User: The target is a DUF1971 domain-containing protein from Pseudomonadota, possibly just one domain of it.

Its sequence is: MSIPDHLPPGVEAYARSPEFSSDKLPAKLQAGHATKAGTWGLLHVLEGAVLYSLEPPHVGERLVRVGETVVIESEVAHHVKFVEPGRMFVEFYRASKPKQ

The starting minibinder is: SVEAEVKLPKNPKARKKALKMAEELKNQILNAKNKAIKSITVTETDDTLTIRAIPNPGGDDDDDDDDEDVADVIMFILEKLIDFIAEEEED

Folding the sequences together gives this model.
């Protein structure tokens, strides 16, 4: 399974991480981690460049530059690493399920 | 300051639980006397919860790991809230 190009249809943003600078990137983000089922992410690079890598058994990586994004698929283990100093943040998405 | 945002659940019971969880996590972190953090505020505006931490004043000219710790703390709170909200939305 490769890294998807788009968030699934019918999701909406519902959370936003703090900005992370390359000199202050938490170790947790540089080690394998995943969102729970039903939570997707969109990684934004504001400055520099970030390598987004899937953890085994998944295979794939994406270099993300300023103005670009990468989709963080629900439940898929990944890690990030700055390859050029900068800043990034993540938007979190969930399914839109409006109920009365 | 360092901040994160999350939309609160629409269900009133789940909303109360999420707010309580955020306040409890904030208090646990402040009670641990983290040197990097001056304060943490939890603010409810409309349907959005904002978690904001103010780093200690010396951190701007300080090259210690203190600012890194602030972002870690905020992300920890955010992750707990996201996980809770995801479970409530599944039900």
């Amino acid at each position: 399974m490769s890294i998807p190009d788009h968030l699934p249809p019918g999701v909406e943003a519902y959370a936003r991480s703090p900005e992370f600078s390359s000199d202050k990137l938490p170790a947790k983000l540089q080690a394998g981690h995943a969102t729970k089922a039903g939570t997707w992410g969109l990684l934004h690079v504001l400055e520099g460049a970030v390598l987004y890598s899937l953890e085994p058994p998944h295979v794939g990586e994406r270099l993300v530059r300023v103005g670009e994004t990468v989709v963080i698929e629900s439940e898929v283990a990944h890690h990030v690493k700055f390859v050029e100093p900068g800043r990034m943040f993540v938007e979190f998405y969930r399914a839109s399920k409006p109920k009365q | 300051s360092v901040e994160a945002e999350v939309k609160l659940p629409k269900n009133p019971k789940a909303r109360k639980k999420a707010l309580k969880m955020a306040e409890e996590l904030k208090n646990q972190i402040l009670n641990a006397k983290n040197k990097a953090i001056k304060s943490i505020t939890v603010t409810e505006t409309d349907d959005t919860l904002t978690i904001r931490a103010i780093p200690n004043p010396g951190g701007d000219d300080d090259d210690d790991d203190d600012d890194e710790d602030v972002a870690d703390v905020i992300m920890f709170i955010l992750e707990k809230l996201i996980d809770f909200i995801a479970e409530e939305e599944e039900d």

Where does the binder sit?

Expert: It covers a target strand running from A13 to R16, the loop that follows, and nearby F92 and R94. The binder's first strand forms backbone hydrogen bonds with target Y14 and R16. Its second helix lies across target P18, F20, P26 and F92, and an acidic loop reaches target K24. All structures and binding effects here are computed, not measured.

User: Suppose the binder gets E3S, K17R and E68M. What happens to binding?

Expert: Predicted binding increases, and this variant becomes the baseline, the design that further edits build on. In the first strand, S3 gives up the glutamate's salt bridge with target R16 and only grazes that region. In the loop, M68 loses the contact with target K24, as does neighboring D67. Binder position 17, in the first helix, has no lasting contact either way. These losses don't explain the gain, and no single edit can be credited.

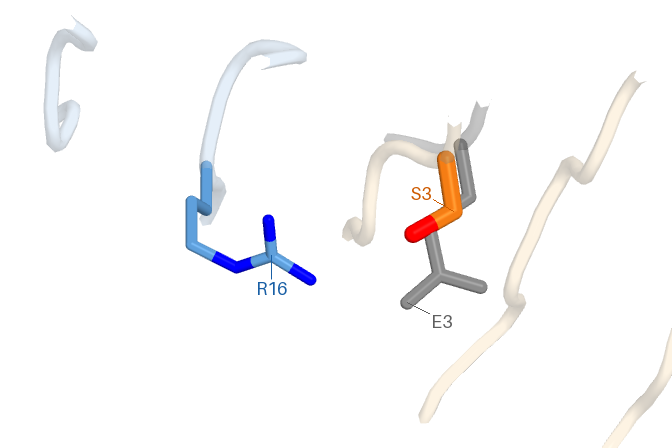
E3S is shown with target R16, with the old side chain gray, the new one orange and the target blue. Here and below, any dashes link polar atoms that lie close in one sampled model; some don't hold up in repeat predictions, and the text doesn't count them.

User: Claim: a variant with K7Y and I74F binds about as well as the baseline. True or false?

Expert: False; it is predicted to bind worse, so neither edit stays. Y7 keeps the backbone bond to target Y14 and adds packing against A13, while F74 meets target P18 as the isoleucine does. Binder A4 and A71 gain contacts, but V6 loses target A15 and M75 loses target F92. The added bulk may shift how the binder sits.

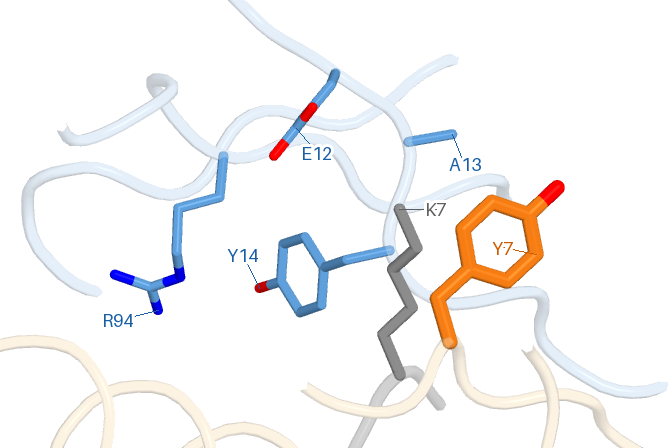
K7Y is shown with target E12, A13, Y14 and R94.

User: Do K7L and I82M reduce binding to the target?

Expert: No, they increase modelled binding, and both enter the baseline. L7 retains the lysine's backbone bond and packing with target Y14. In the second helix, M82 touches the same target residues as the isoleucine: Y14, A15 and F92. Flexible methionine may fit that hydrophobic patch better, though its effect can't be separated from the leucine's.

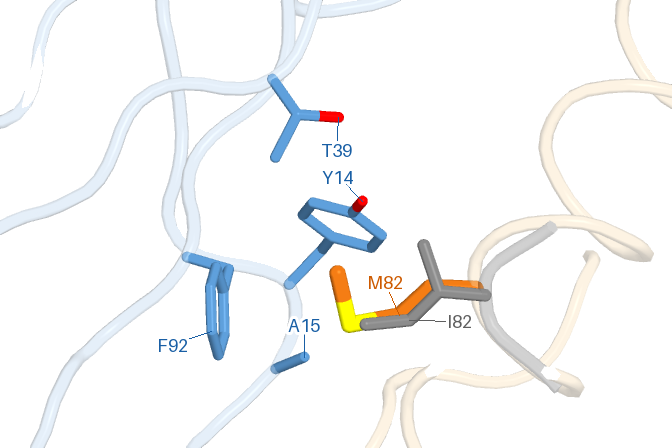
I82M is shown with target Y14, A15, T39 and F92.

User: Are L7R and D60I likely to make the binder stickier?

Expert: No, predicted binding is about unchanged, and the baseline stands. R7 keeps its hold on target Y14, adding a salt bridge to target E12 and a hydrogen bond to the A13 backbone. In the binder's loop, I60 loses the aspartate's salt bridge and packing with target K24. These changes may cancel, or both may matter little.

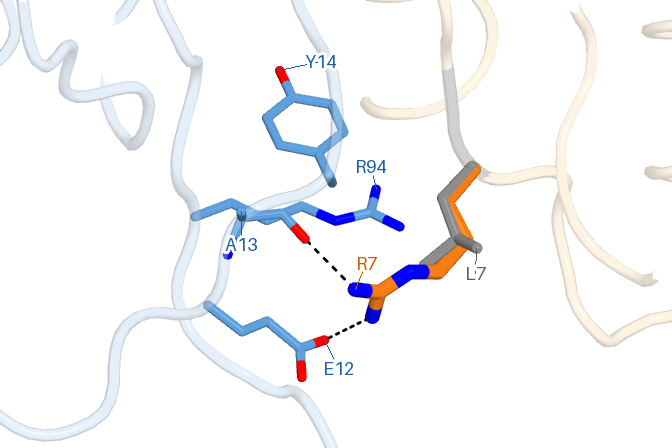
L7R is shown with target E12, A13, Y14 and R94.

User: What happens to binding with V6I alone?

Expert: It stays put in the prediction, so valine remains. Both side chains rest against target A15 from the binder's first strand. Both are branched, hydrophobic and suited to strands, and the extra carbon finds no new partner.

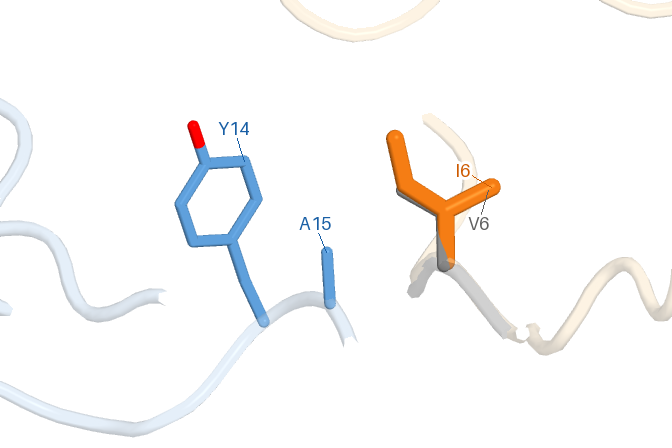
V6I is shown with target Y14 and A15.

User: True or false: the D72E variant and the baseline bind about equally.

Expert: False; the variant is predicted to bind better, and D72E is carried forward. Either acid lies against target P26, but with glutamate, the adjacent binder A71 also reaches target P18. Glutamate is longer and generally favors a helix more than aspartate does, which may help seat the second helix on the target's loop.

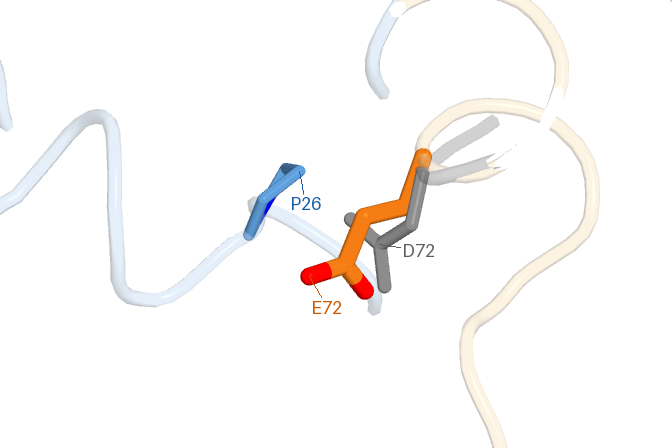
D72E is shown with target P26.

User: Does combining A4T with E72I reduce binding?

Expert: Yes, computed binding falls sharply, and both edits are dropped. T4 exchanges the alanine's packing against target S17 for a hydrogen bond to the R16 backbone. I72 still touches target P26 but has no charge. A branched side chain may fit poorly at either position, though the contacts don't show which edit is responsible.

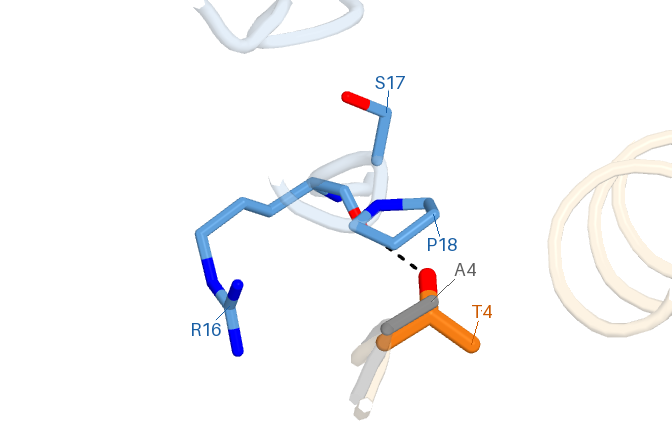
A4T is shown with target R16, S17 and P18.

User: Would L7A, D69E and E90T make the binder stickier?

Expert: No, binding is expected to be much the same, so the baseline is kept. Even small A7 preserves the packing and backbone bond with target Y14, suggesting that a long side chain is unnecessary there. In the loop, E69 meets target K24 as the aspartate does. Position 90, at the end of the second helix, stays clear of lasting contact.

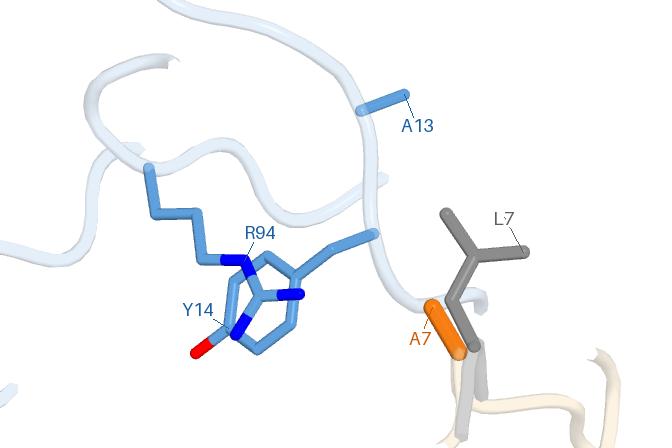
L7A is shown with target A13, Y14 and R94.

User: Suppose L7V goes in by itself. What happens?

Expert: Modelled binding holds level, and leucine stays. Valine makes the same backbone bond and packing with target Y14. Strands pair through main-chain atoms, which probably explains why this side chain can change at little cost.

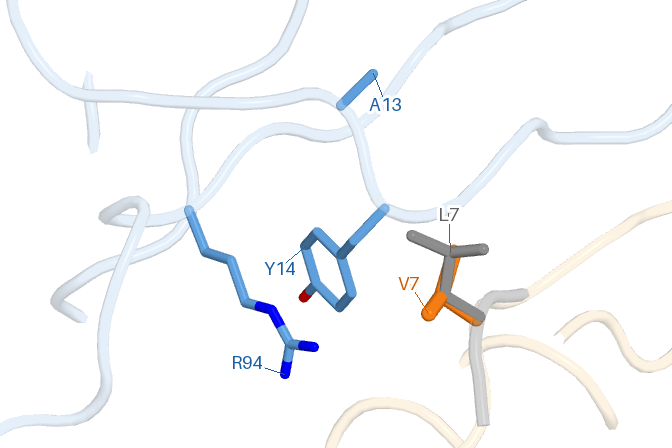
L7V is shown with target A13, Y14 and R94.

User: Claim: V6I with E89D binds about as well as the baseline. True or false?

Expert: True, the two are predicted to bind about equally, and neither edit is adopted. I6 touches target Y14 as well as A15 here. Near the end of the second helix, the shorter D89 keeps the salt bridge to target R94 and also meets K97. Either acid seems able to pair with that arginine, and the extra contacts bring no evident benefit.

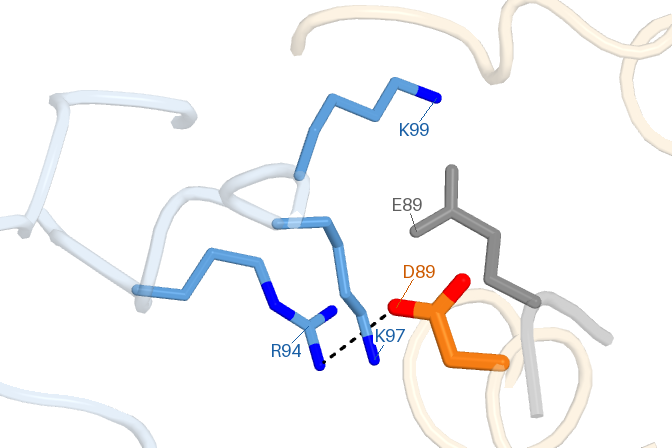
E89D is shown with target R94, K97 and K99.

User: Do A4V and E5Y reduce binding?

Expert: Yes, the predicted loss is large, so the baseline stands. V4 touches target P18 in addition to S17, and binder E89 picks up target K97. Y5 keeps the backbone bond and packing with target R16 but cannot form the glutamate's salt bridge. The missing charge pair, crowding at position 4, or both could account for the loss.

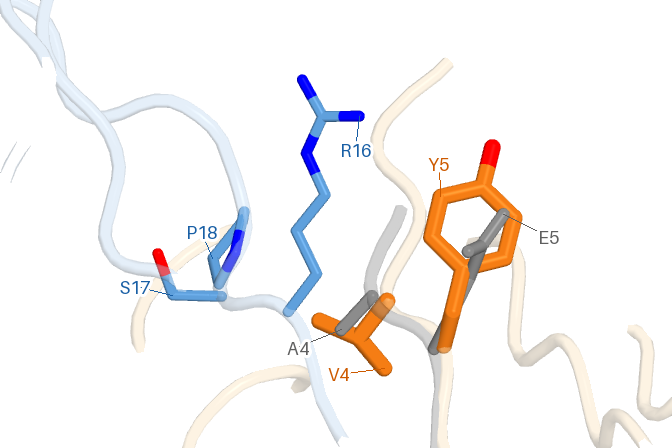
E5Y and A4V are shown with target R16, S17 and P18.

User: Is V6T likely to make the binder stickier?

Expert: No, computed binding is essentially unchanged, and valine remains. Threonine has a similar shape and still rests on target A15, while adding a hydrogen bond to the target's Y14 backbone. That bond may only repay the cost of taking a hydroxyl out of water.

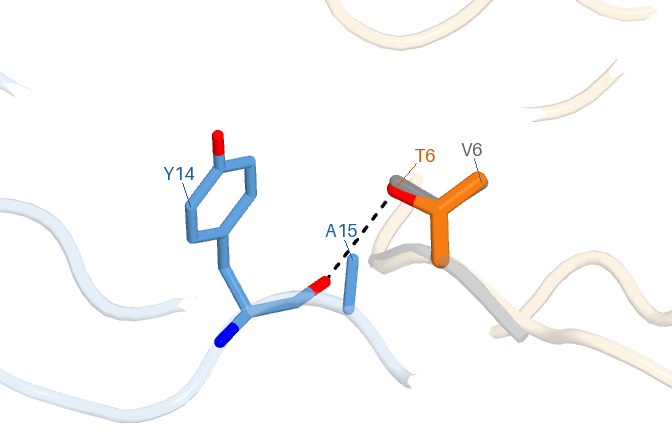
V6T is shown with target Y14 and A15.

User: If D69S is introduced, what happens to binding?

Expert: It is predicted to stay where it is, so the edit is left out. The loop aspartate lies against target K24, whereas serine only brushes it. Elsewhere, binder E89 gains a backbone hydrogen bond with target K97. This particular loop contact appears dispensable.

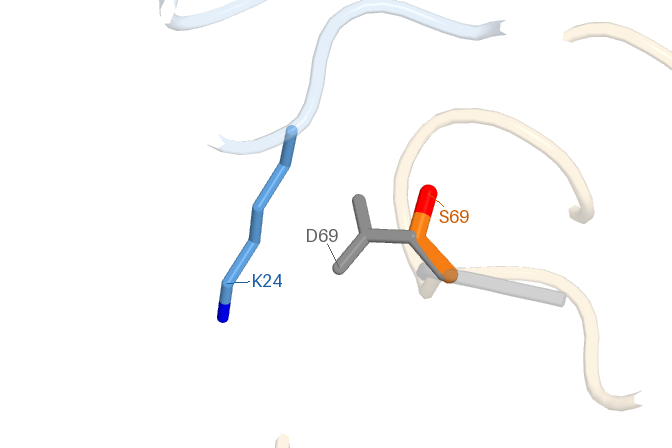
D69S is shown with target K24.

User: True or false: the E79M variant binds about as well as the baseline.

Expert: True, according to the prediction, and glutamate stays. From the second helix, E79 forms a salt bridge with target K28. Methionine gives that up and scarcely reaches target F92. The bridge may contribute little, as is common for charge pairs that compete with water.

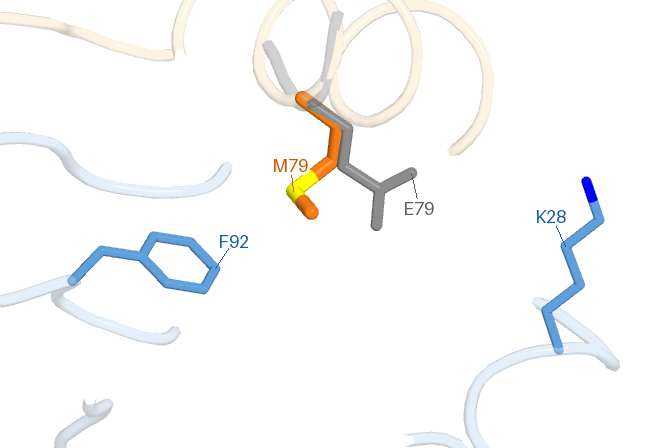
E79M is shown with target K28 and F92.

User: Does M75S reduce binding?

Expert: No, modelled binding holds, though the baseline keeps methionine. M75 spreads from the second helix across target S17, P18, F20 and F92, while serine retains only P18 and F20. Losing that much hydrophobic packing would ordinarily be costly, and the contacts don't explain the tolerance.

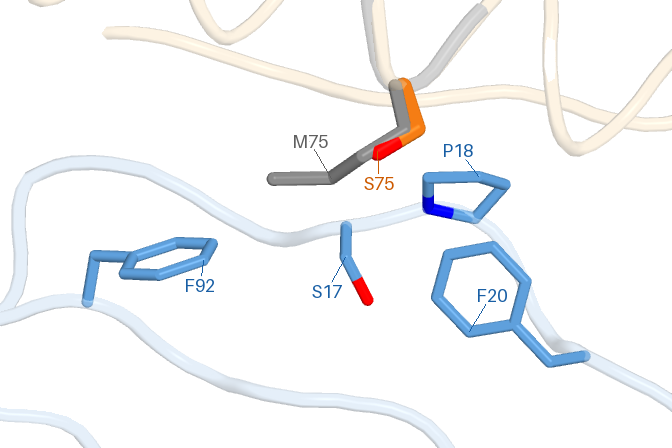
M75S is shown with target S17, P18, F20 and F92.

User: Are D60G, D65A and D69A together likely to make the binder stickier?

Expert: No, expected binding is about the same, and none is kept. G60 loses the salt bridge to target K24, and both it and A69 merely skim that lysine. Position 65 has no stable contact before or after. Removing these acids together suggests that the binder depends little on their attraction to target K24.

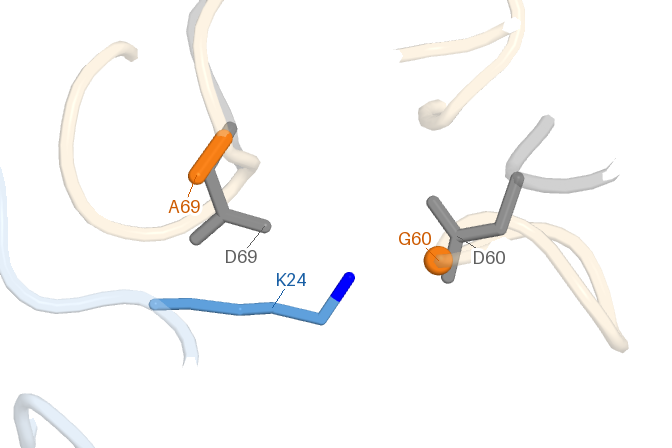
D69A and D60G are shown with target K24.

User: What happens to binding with A4R and L7F?

Expert: Predicted binding decreases greatly, and both edits are discarded. In the baseline, A4 sits against target S17 and L7 pairs with target Y14. The variant can't be placed reliably on the target, so its contacts are unknown. Arginine may be too large for the alanine's place, but phenylalanine could contribute too.

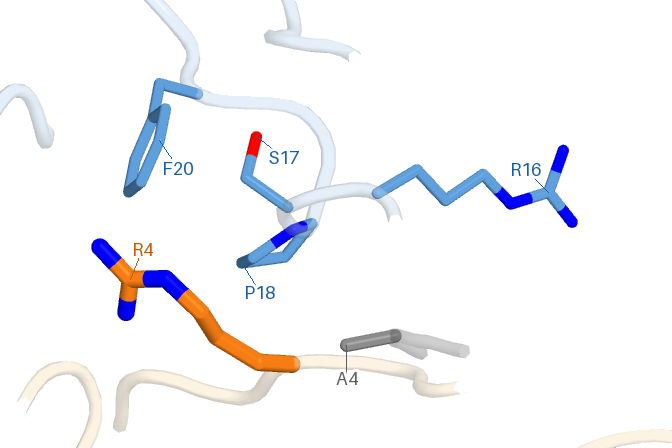
A4R is shown with target R16, S17, P18 and F20.

User: Claim: the M82Y variant and the baseline bind about equally. True or false?

Expert: False; the variant is predicted to bind far worse, so methionine stays. Tyrosine keeps target Y14 and reaches R94, but loses A15 and F92. Farther away, binder E5 loses its packing and salt bridge with target R16, and binder D69 leaves target K24. The rigid ring probably cannot fit the methionine's hydrophobic patch and disturbs the wider interface.

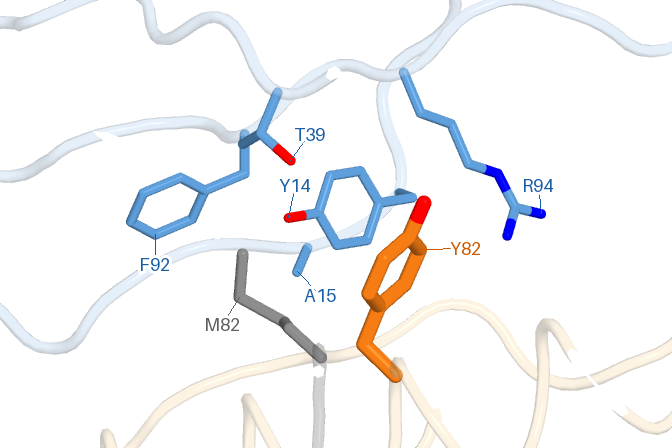
M82Y is shown with target Y14, A15, T39, F92 and R94.

User: Which design comes out best overall?

Expert: The one carrying E3S, K7L, K17R, E68M, D72E and I82M. It is predicted to bind far better than the starting design, and its interface is modelled with confidence.

Its sequence is: SVSAEVLLPKNPKARKRALKMAEELKNQILNAKNKAIKSITVTETDDTLTIRAIPNPGGDDDDDDDDMDVAEVIMFILEKLMDFIAEEEED

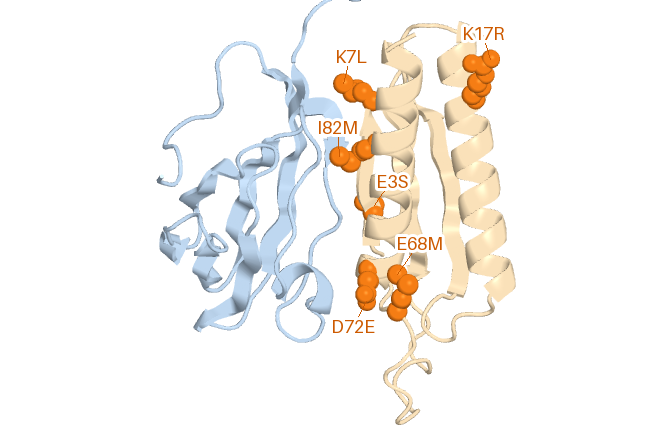
The whole final complex is shown with the target pale blue, the binder pale orange and the side chains that differ from the start as orange spheres.

User: What does this target want from a binder?

Expert: The predictions favor a strand that pairs with target R16 and Y14 through binder positions 5 and 7, beside a helix covering the target's hydrophobic patch. In the strand, they favor small alanine at position 4. Every variant with something larger there fares far worse, although each also carries another edit. Glutamate at 5 complements target R16, as does serine at 3, which hydrogen-bonds to it in the final design, but neither is tested alone. Position 6 accepts valine, isoleucine or threonine, and 7 accepts leucine, valine, alanine or arginine.

In the helix, the predictions favor a nonaromatic hydrophobic side chain such as methionine at 82, against target Y14, A15 and F92. They also favor glutamate over aspartate at 72, beside target P26, the only gain traced to a single edit. Binder A71, I74, M75 and L78 complete the packing, with D83 and E89 pairing with target K36 and R94. Shrinking M75, or removing the charge at 79 or at 60, 65 and 69, has little predicted effect.

They weigh most clearly against tyrosine at 82 and, less directly, against bulk at 4. Aromatic residues at 5, 7 or 74 and isoleucine at 72 also call for caution, since they appear only in combined edits that lower predicted binding.